The target is a ricin B lectin domain-containing protein from an unclassified Streptomyces.

Target sequence: MNRIARTAIWASALSLAGLAATAGQAQAVTGFQIQNKATGLCLAGTVDSPGHAAQIYEAPCGSSNTQRWANTKSNFVMTAGGLVSLCMSADSYGGVFTAGCGASSTWGQDWKVDSLNGSYTNFYNENKGCYLQVIGGEAACTPGWTGDSKQFRVYWG

Starting binder sequence: SMTLEERIARYFEIRREIRPAFLEKARRDAEAAGKPFNVDDSSPEAEEAVIEFVKALGIPEFERLHKDILG

Computed backbone of the complex, before any changes:
Amino acid sequence: MNRIARTAIWASALSLAGLAATAGQAQAVTGFQIQNKATGLCLAGTVDSPGHAAQIYEAPCGSSNTQRWANTKSNFVMTAGGLVSLCMSADSYGGVFTAGCGASSTWGQDWKVDSLNGSYTNFYNENKGCYLQVIGGEAACTPGWTGDSKQFRVYWG
Amino acid sequence: SMTLEERIARYFEIRREIRPAFLEKARRDAEAAGKPFNVDDSSPEAEEAVIEFVKALGIPEFERLHKDILG
């Protein structure tokens, strides 16, 4: 399939098509992105956290593995974690961060999401009783389900 | 009166304002104890340190908003 993109590299289509060939269609992409409706940006974690927990922030949607997630039952696992499974987690102060999976009794790692089909929807944290939101460029978990900043879409890129 | 959305925004505004002071104190406390400092530490010990720091600051608006929003 990526060899078909080469046939589209003819000079008259170099605008976006050439750049699109580098934009994540040619690569094996493990996991999906989570895009915020209010900002159009994607949730991104950190792989080099020495403490097992790192703030989740938003960044321009792109090909970085730090923006790739997998859903395993109620968990959302950052796929760039390598040997350490890093789950989307919420604390008691509304922080949302990556932390080692399996700490649900300490940190909220159980999320309910109605749709993974690309429709905008809420991410509800079952442990803390709050909804995922982007505030000031950072992921947070707060009460109330309404508003574009609490709407995220999952899509497979 | 403030809406829920406005209370949430205010809470996180204050949280961002106090974070640098907390981190500076945490760094100094780690140095004094001969321990490494991790700015992204979310361990139970780090959470307890945040609670104690917030209590020592005595910011009633932040404490009320925390209880209101996150109980």
């Amino acid at each position: 399939m990526n060899r078909i993109a080469r046939t589209a590299i003819w000079a008259s289509a170099l605008s976006l098509a050439g750049l699109a060939a580098t934009a994540g269609q040619a690569q094996a992409v493990t996991g999906f992105q989570i895009q915020n409706k209010a900002t159009g940006l994607c949730l991104a974690g950190t792989v080099d956290s020495p403490g097992h927990a790192a703030q989740i922030y938003e960044a321009p949607c792109g090909s970085s593995n730090t923006q790739r997630w997998a859903n395993t039952k109620s968990n959302f696992v950052m796929t760039a974690g390598g040997l350490v499974s890093l789950c989307m987690s919420a604390d008691s102060y509304g922080g949302v961060f990556t932390a080692g999976c399996g700490a649900s009794s300490t940190w909220g790692q159980d999320w309910k999401v109605d749709s993974l089909n690309g429709s905008y929807t809420n991410f509800y944290n079952e442990n803390k009783g709050c909804y995922l939101q982007v505030i000031g460029g950072e992921a947070a978990c707060t009460p109330g389900w309404t508003g574009d900043s609490k709407q995220f879409r999952v899509y497979w890129g | 009166s403030m809406t829920l959305e406005e209370r949430i925004a205010r809470y996180f505004e204050i949280r961002r304002e106090i974070r640098p002071a907390f981190l500076e104190k945490a760094r100094r406390d780690a140095e004094a104890a001969g321990k490494p400092f991790n700015v992204d530490d979310s361990s139970p010990e780090a959470e307890e340190a945040v609670i104690e720091f917030v209590k020592a600051l005595g910011i009633p608006e932040f404490e009320r908003l925390h209880k209101d929003i996150l109980g």

All structures here are computer models, and the binding effects are predicted from them rather than measured.

## H66L and I69V

Binder H66 hydrogen-bonds to the target's S92 backbone and rests against its Y93, while binder I69 contacts target P143. What do H66L and I69V do together?

Computed binding goes down, so the starting design remains the parent sequence. No reliable pose emerges, but leucine cannot make histidine's hydrogen bond, which may contribute.

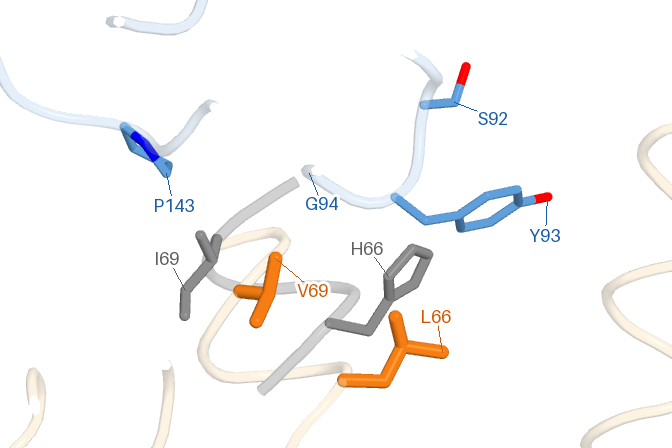
H66L and I69V near target S92, Y93 and P143, with old side chains gray, new ones orange and target residues blue. Only one of the repeated predictions is pictured each time, with dashes for its possible hydrogen bonds; some don't hold up in repeat predictions, and the text doesn't count them.

## F12T

Binder F12 lies against target G94, I135, A140 and T142. How does F12T fare?

It is predicted to diminish binding greatly. The binder's placement becomes uncertain, probably because threonine is too small and polar to cover this largely nonpolar patch.

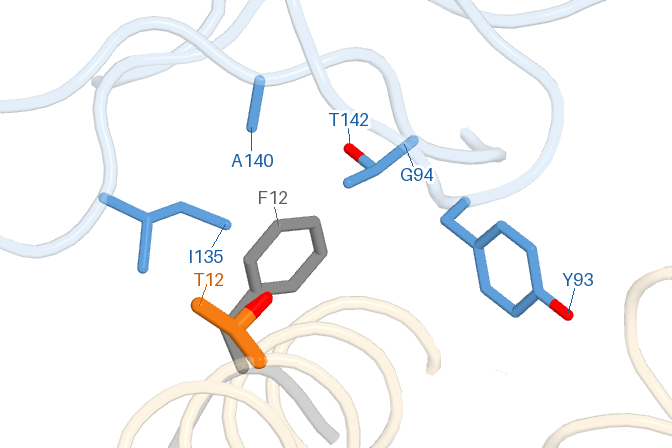
F12T laid onto the parent pose, near target G94, I135, A140 and T142.

## I8T and P44I

Binder I8 grazes target I135 and T142, and binder P44 grazes target T106. What follows from I8T with P44I?

The predicted effect is negative, with no dependable pose. Either added polarity in helix 1 or the loss of proline from helix 2 could be responsible.

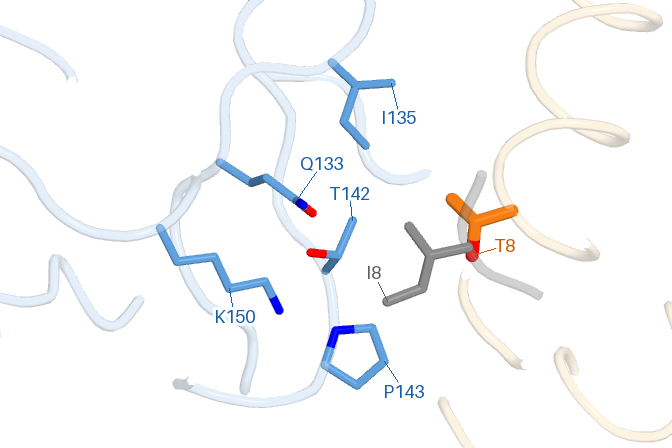
I8T laid onto the parent pose, near target I135 and T142.

## I8N

What if I8N alone alters that light contact with target I135 and T142?

Computed binding drops sharply, and the pose is unresolved. Asparagine is polar, so this position may need a nonpolar side chain, whether for the target or for the binder's own fold.

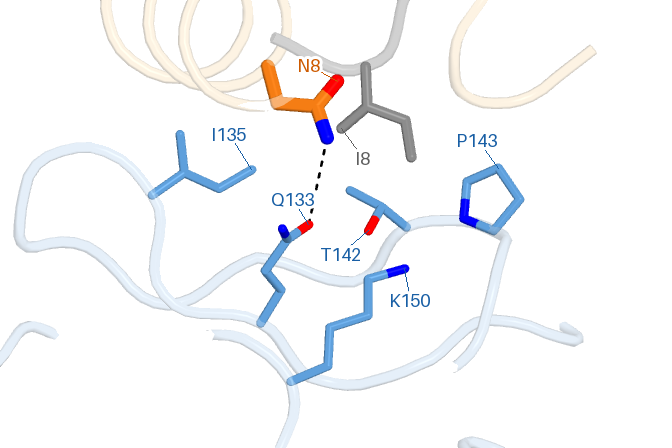
I8N near target Q133, I135 and T142.

## N38D

Binder loop residue N38 has no lasting contact with the target. Does N38D matter?

It is expected to reduce affinity considerably. The candidate cannot be placed reliably, and the contacts do not explain the loss.

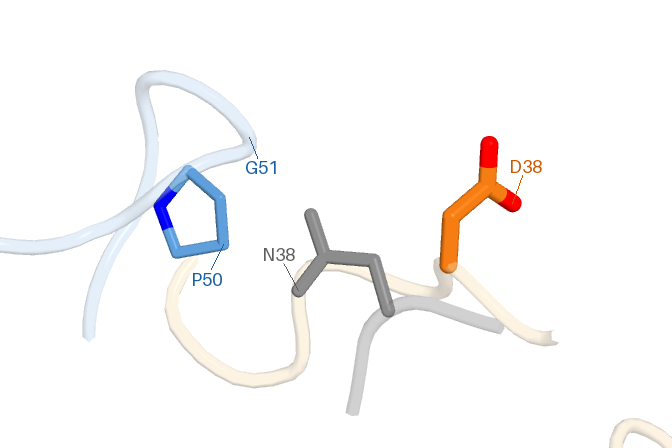
N38D laid onto the parent pose, near target P50 and G51.

## F12D and L70G

Binder F12 covers the patch around target I135, and binder L70 touches target Y93. What happens with F12D and L70G?

The predicted effect is strongly negative, leaving no clear pose. Both replacements remove hydrophobic bulk; aspartate may also resist burial, and glycine may loosen helix 3.

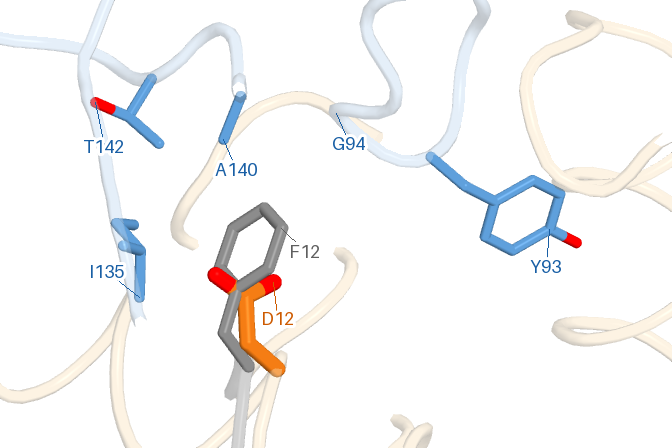
F12D laid onto the parent pose, near target G94, I135 and A140.

## R15M and E47G

Binder R15 brushes target Y93 and G95, while binder E47 just reaches target S92. How do R15M and E47G compare?

Computed binding falls steeply, and the docking is uncertain. Glycine might destabilize helix 2, although the two replacements cannot be judged separately.

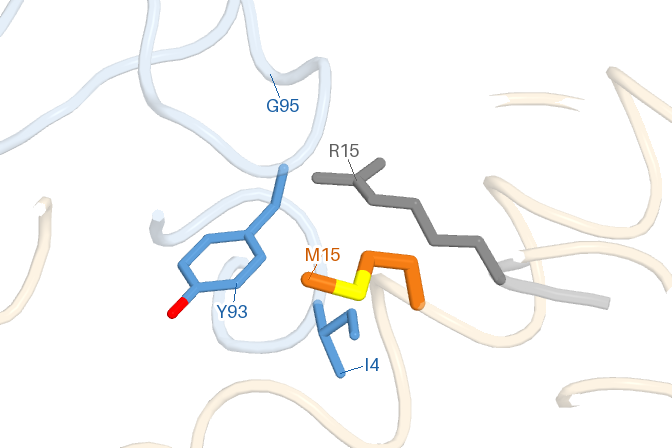
R15M near target Y93 and G95.

## Y11V and L70Y

Target Y93 makes a backbone hydrogen bond with binder Y11 and also touches binder L70. What comes of Y11V with L70Y?

The pair is predicted to diminish binding markedly, with no trustworthy pose. Valine cannot keep Y11's hydrogen bond, a plausible cause that leaves the merit of Y70 open.

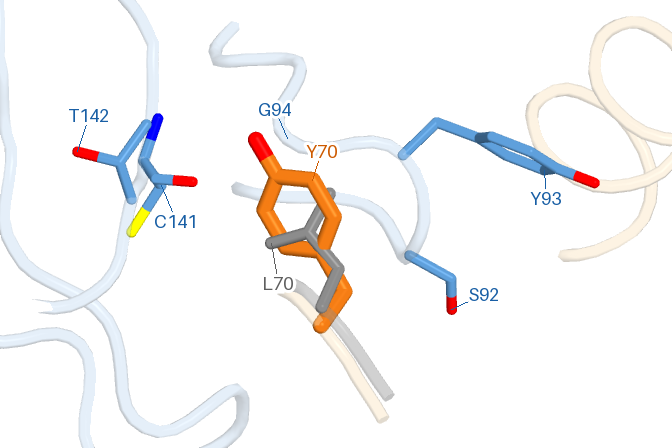
L70Y laid onto the parent pose, near target Y93, G94 and C141.

## I8L and E47S

Binder I8 skims target I135 and T142, as binder E47 does target S92. What is the effect of I8L plus E47S?

Expected affinity is much lower, and no settled arrangement appears. Such light contacts explain little, though isoleucine's shape or glutamate's charge may matter.

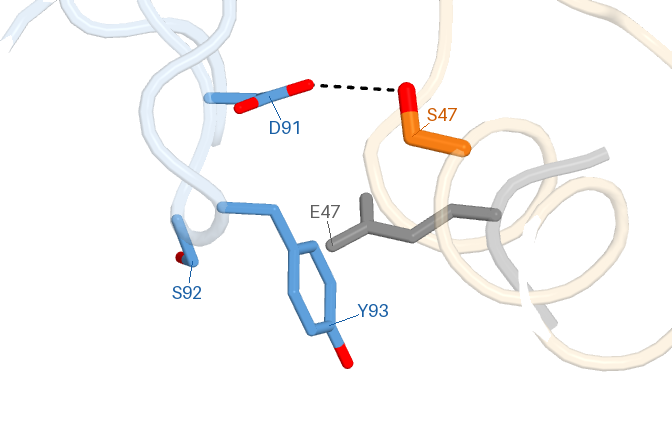
E47S near target D91, S92 and Y93.

## R15Y and L70F

Binder R15 only brushes target Y93 and G95, and binder L70 leans on that same tyrosine. What do R15Y and L70F bring?

They are predicted to boost binding greatly, and this candidate becomes the parent sequence. Y15 hydrogen-bonds to target D91 and lies against Y93 and G95, while F70 contacts target Y93, G94 and P143. Binder R16 gains hydrogen bonds to the target's I135 and E138 backbones, and binder R19 meets target F97. Together the rings probably seat the binder more snugly, since glycines leave room for flat side chains.

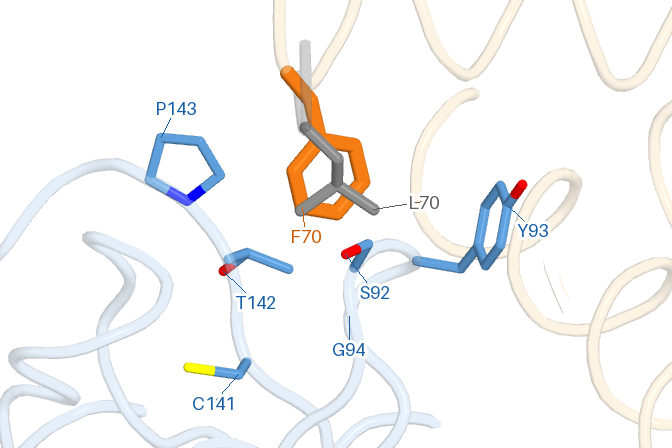
L70F near target Y93, G94 and P143.

## Y15S and I69K

Binder Y15 now bonds to target D91, while binder I69 scarcely reaches target P143. How does a candidate with Y15S and I69K perform?

Computed binding goes far down, and the pose becomes unreliable. Serine probably lacks tyrosine's reach and surface, though lysine's charge may contribute.

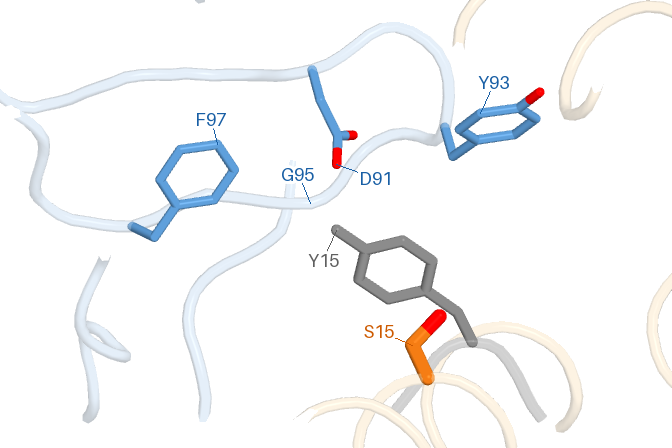
Y15S laid onto the parent pose, near target D91, Y93 and G95.

## I51Y and V54K

Binder I51 and V54 both sit against target Y93. What results from I51Y and V54K?

A large reduction in affinity is expected. Both new residues still touch Y93, but binder R19 loses target F97. Extra bulk or charge beside Y93 may shift the fit.

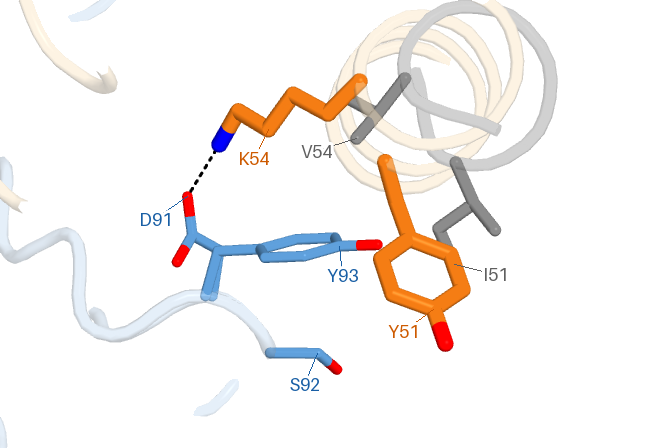
I51Y and V54K near target Y93, with the old binder laid onto the new pose.

## I8V and F12W

Binder I8 and F12 share target I135, and F12 also covers target G94, A140 and T142. Which way do I8V and F12W move the prediction?

Computed binding goes down. V8 hardly reaches I135, while W12 hydrogen-bonds to target E138 and gives up T142. Binder R16 loses its bonds to the target backbone, suggesting that the larger ring crowds it, although the shorter valine could also be costly.

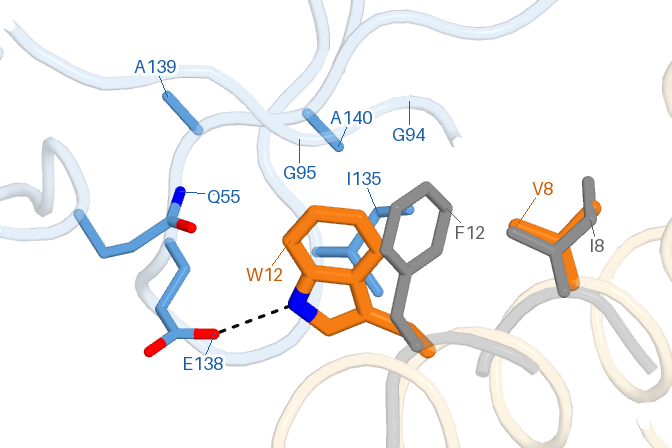
F12W and I8V near target G94, I135, E138 and A140.

## Y15F and D41M

Binder Y15 hydrogen-bonds to target D91, and the backbone of binder D41 to target W107. What do Y15F and D41M change?

The predicted effect is heavily negative. F15 retains target Y93 and G95 but loses D91; M41 keeps its backbone bond and adds target A53. Binder R19 trades target F97 for a salt bridge with E138, whose backbone loses its bond to binder R16. The missing hydroxyl is a likely, though not isolated, cause.

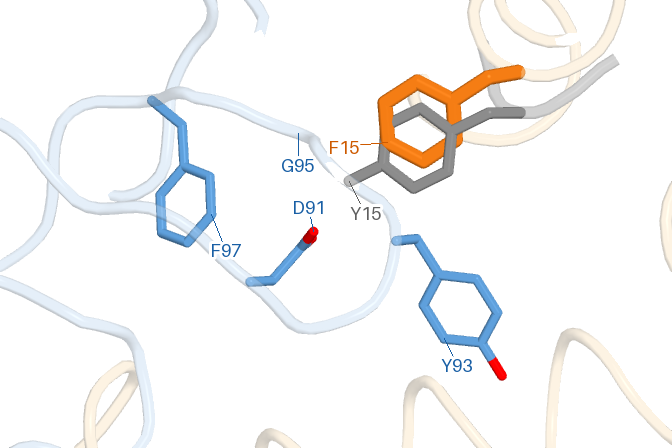
Y15F near target D91, Y93, G95 and F97.

## F12S and S43L

Binder F12 occupies the patch around target I135, and binder S43 lightly touches target T106. How do F12S and S43L turn out?

They are expected to reduce affinity severely, and no convincing pose forms. As with threonine and aspartate at position 12, losing the ring is the likeliest explanation.

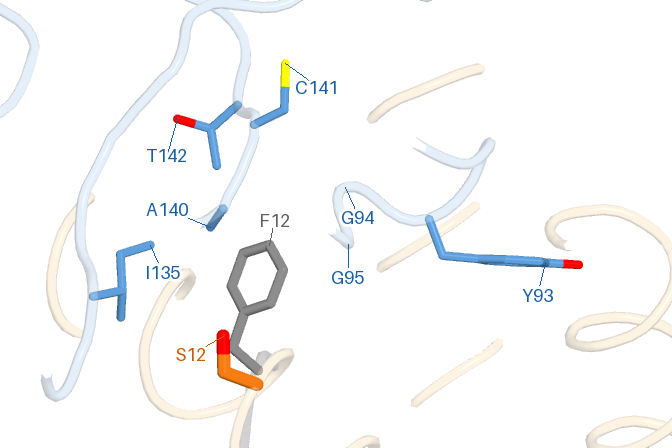
F12S laid onto the parent pose, near target G94, I135 and A140.

## F70Y

Binder F70 contacts target Y93, G94 and P143. What does F70Y do?

It is expected to enhance affinity and joins the parent sequence. Y70 lies against target G94, T142 and P143 and hydrogen-bonds to the C141 backbone. Binder E47 and I69 also pick up target W107 and P143, respectively. The added hydroxyl probably anchors the ring to the target's strand.

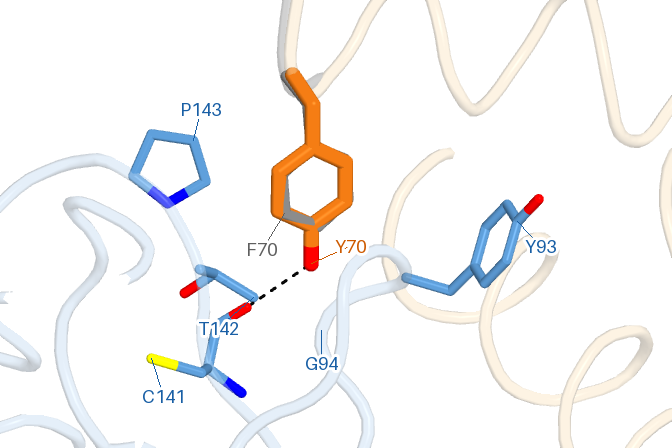
F70Y near target G94, C141, T142 and P143.

## D40H and V50L

Binder D40 touches target L86 and A99 and bonds backbone to backbone with G100; binder V50 touches target Y93. What about D40H with V50L?

Computed binding goes up, and both replacements are carried forward. H40 keeps those contacts, adds target A54, and hydrogen-bonds to target T98's side chain and backbone. L50 reaches target D91 as well as Y93. Binder R19 bonds to target A53's backbone, and binder V39 meets target H52. Fuller packing at either site could explain the gain.

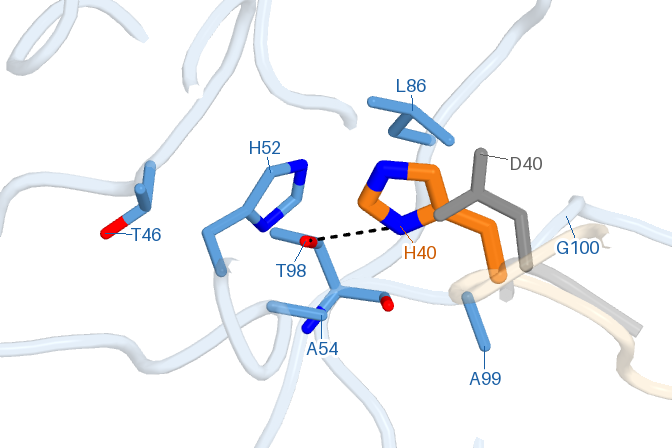
D40H near target A54, L86, T98, A99 and G100.

## P44D

Binder P44 makes only glancing contact with target T106. What is predicted for P44D?

It is predicted to diminish binding substantially. D44 has no persistent target contact, while binder V39 loses target H52 and binder S42 no longer sits against target G100. Proline at the start of helix 2 may hold the preceding loop in shape.

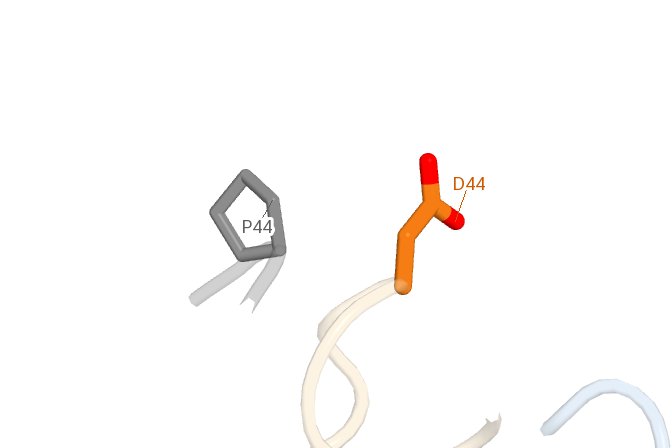
P44D, with the old binder laid onto the new pose and no target residue near enough to draw.

## S42D

Binder S42 nestles against target A99, G100 and W107 and hydrogen-bonds to the G100 backbone. How does S42D compare?

Computed binding is essentially unchanged, and the parent sequence stays. D42 keeps target A99 and hydrogen-bonds to target S89 and Q109, apparently an even exchange.

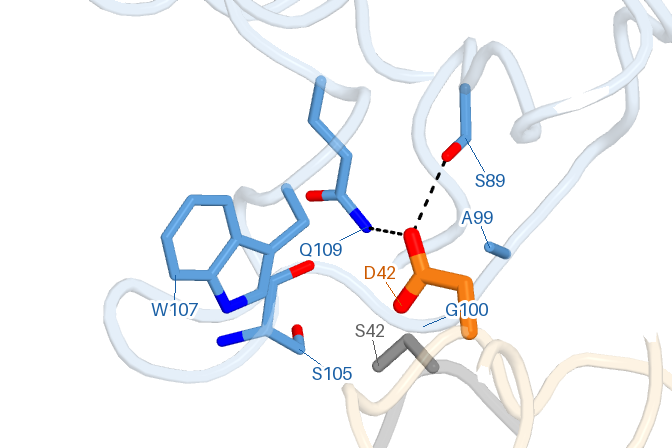
S42D near target S89, A99, G100, W107 and Q109.

## What the predictions favor

The best candidate carries R15Y, D40H, V50L and L70Y, and its predicted binding is far stronger than the starting design's.

Its sequence: SMTLEERIARYFEIYREIRPAFLEKARRDAEAAGKPFNVHDSSPEAEEALIEFVKALGIPEFERLHKDIYG

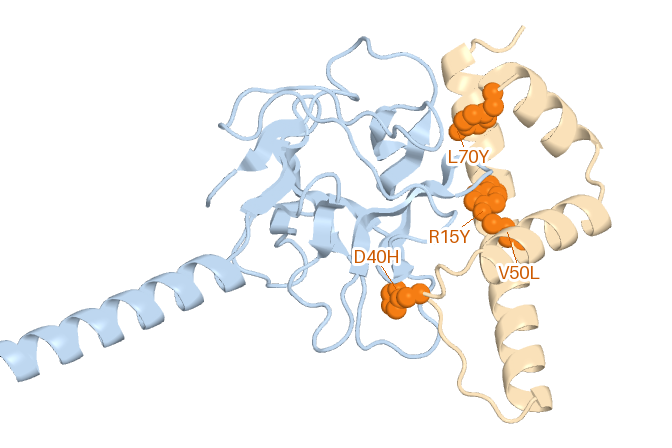
The final complex, with the target pale blue, the binder pale orange and side chains that differ from the start as orange spheres.

The predictions favor a binder that sets aromatic rings around the target's D91–G95 stretch. Binder position 12 suits phenylalanine, covering target G94, I135, A140 and T142. Tyrosine suits binder positions 11, 15 and 70, hydrogen-bonding to the target's Y93 backbone, D91 side chain and C141 backbone, respectively. Nonpolar binder residues L50, V54 and F62 surround target Y93.

Around this core, binder I8 meets target I135, and binder R16 and E47 form salt bridges with target E138 and K128. The binder's loop holds target T98–G100 through H40, with serine or aspartate at 42 and probable support from P44.

The predictions argue against small polar residues at binder position 12, asparagine at 8, and aspartate at 38 or 44. Paired replacements also suggest, less certainly, avoiding tryptophan at 12, the loss of tyrosine at 11 or 15, and added bulk or charge at 51 and 54.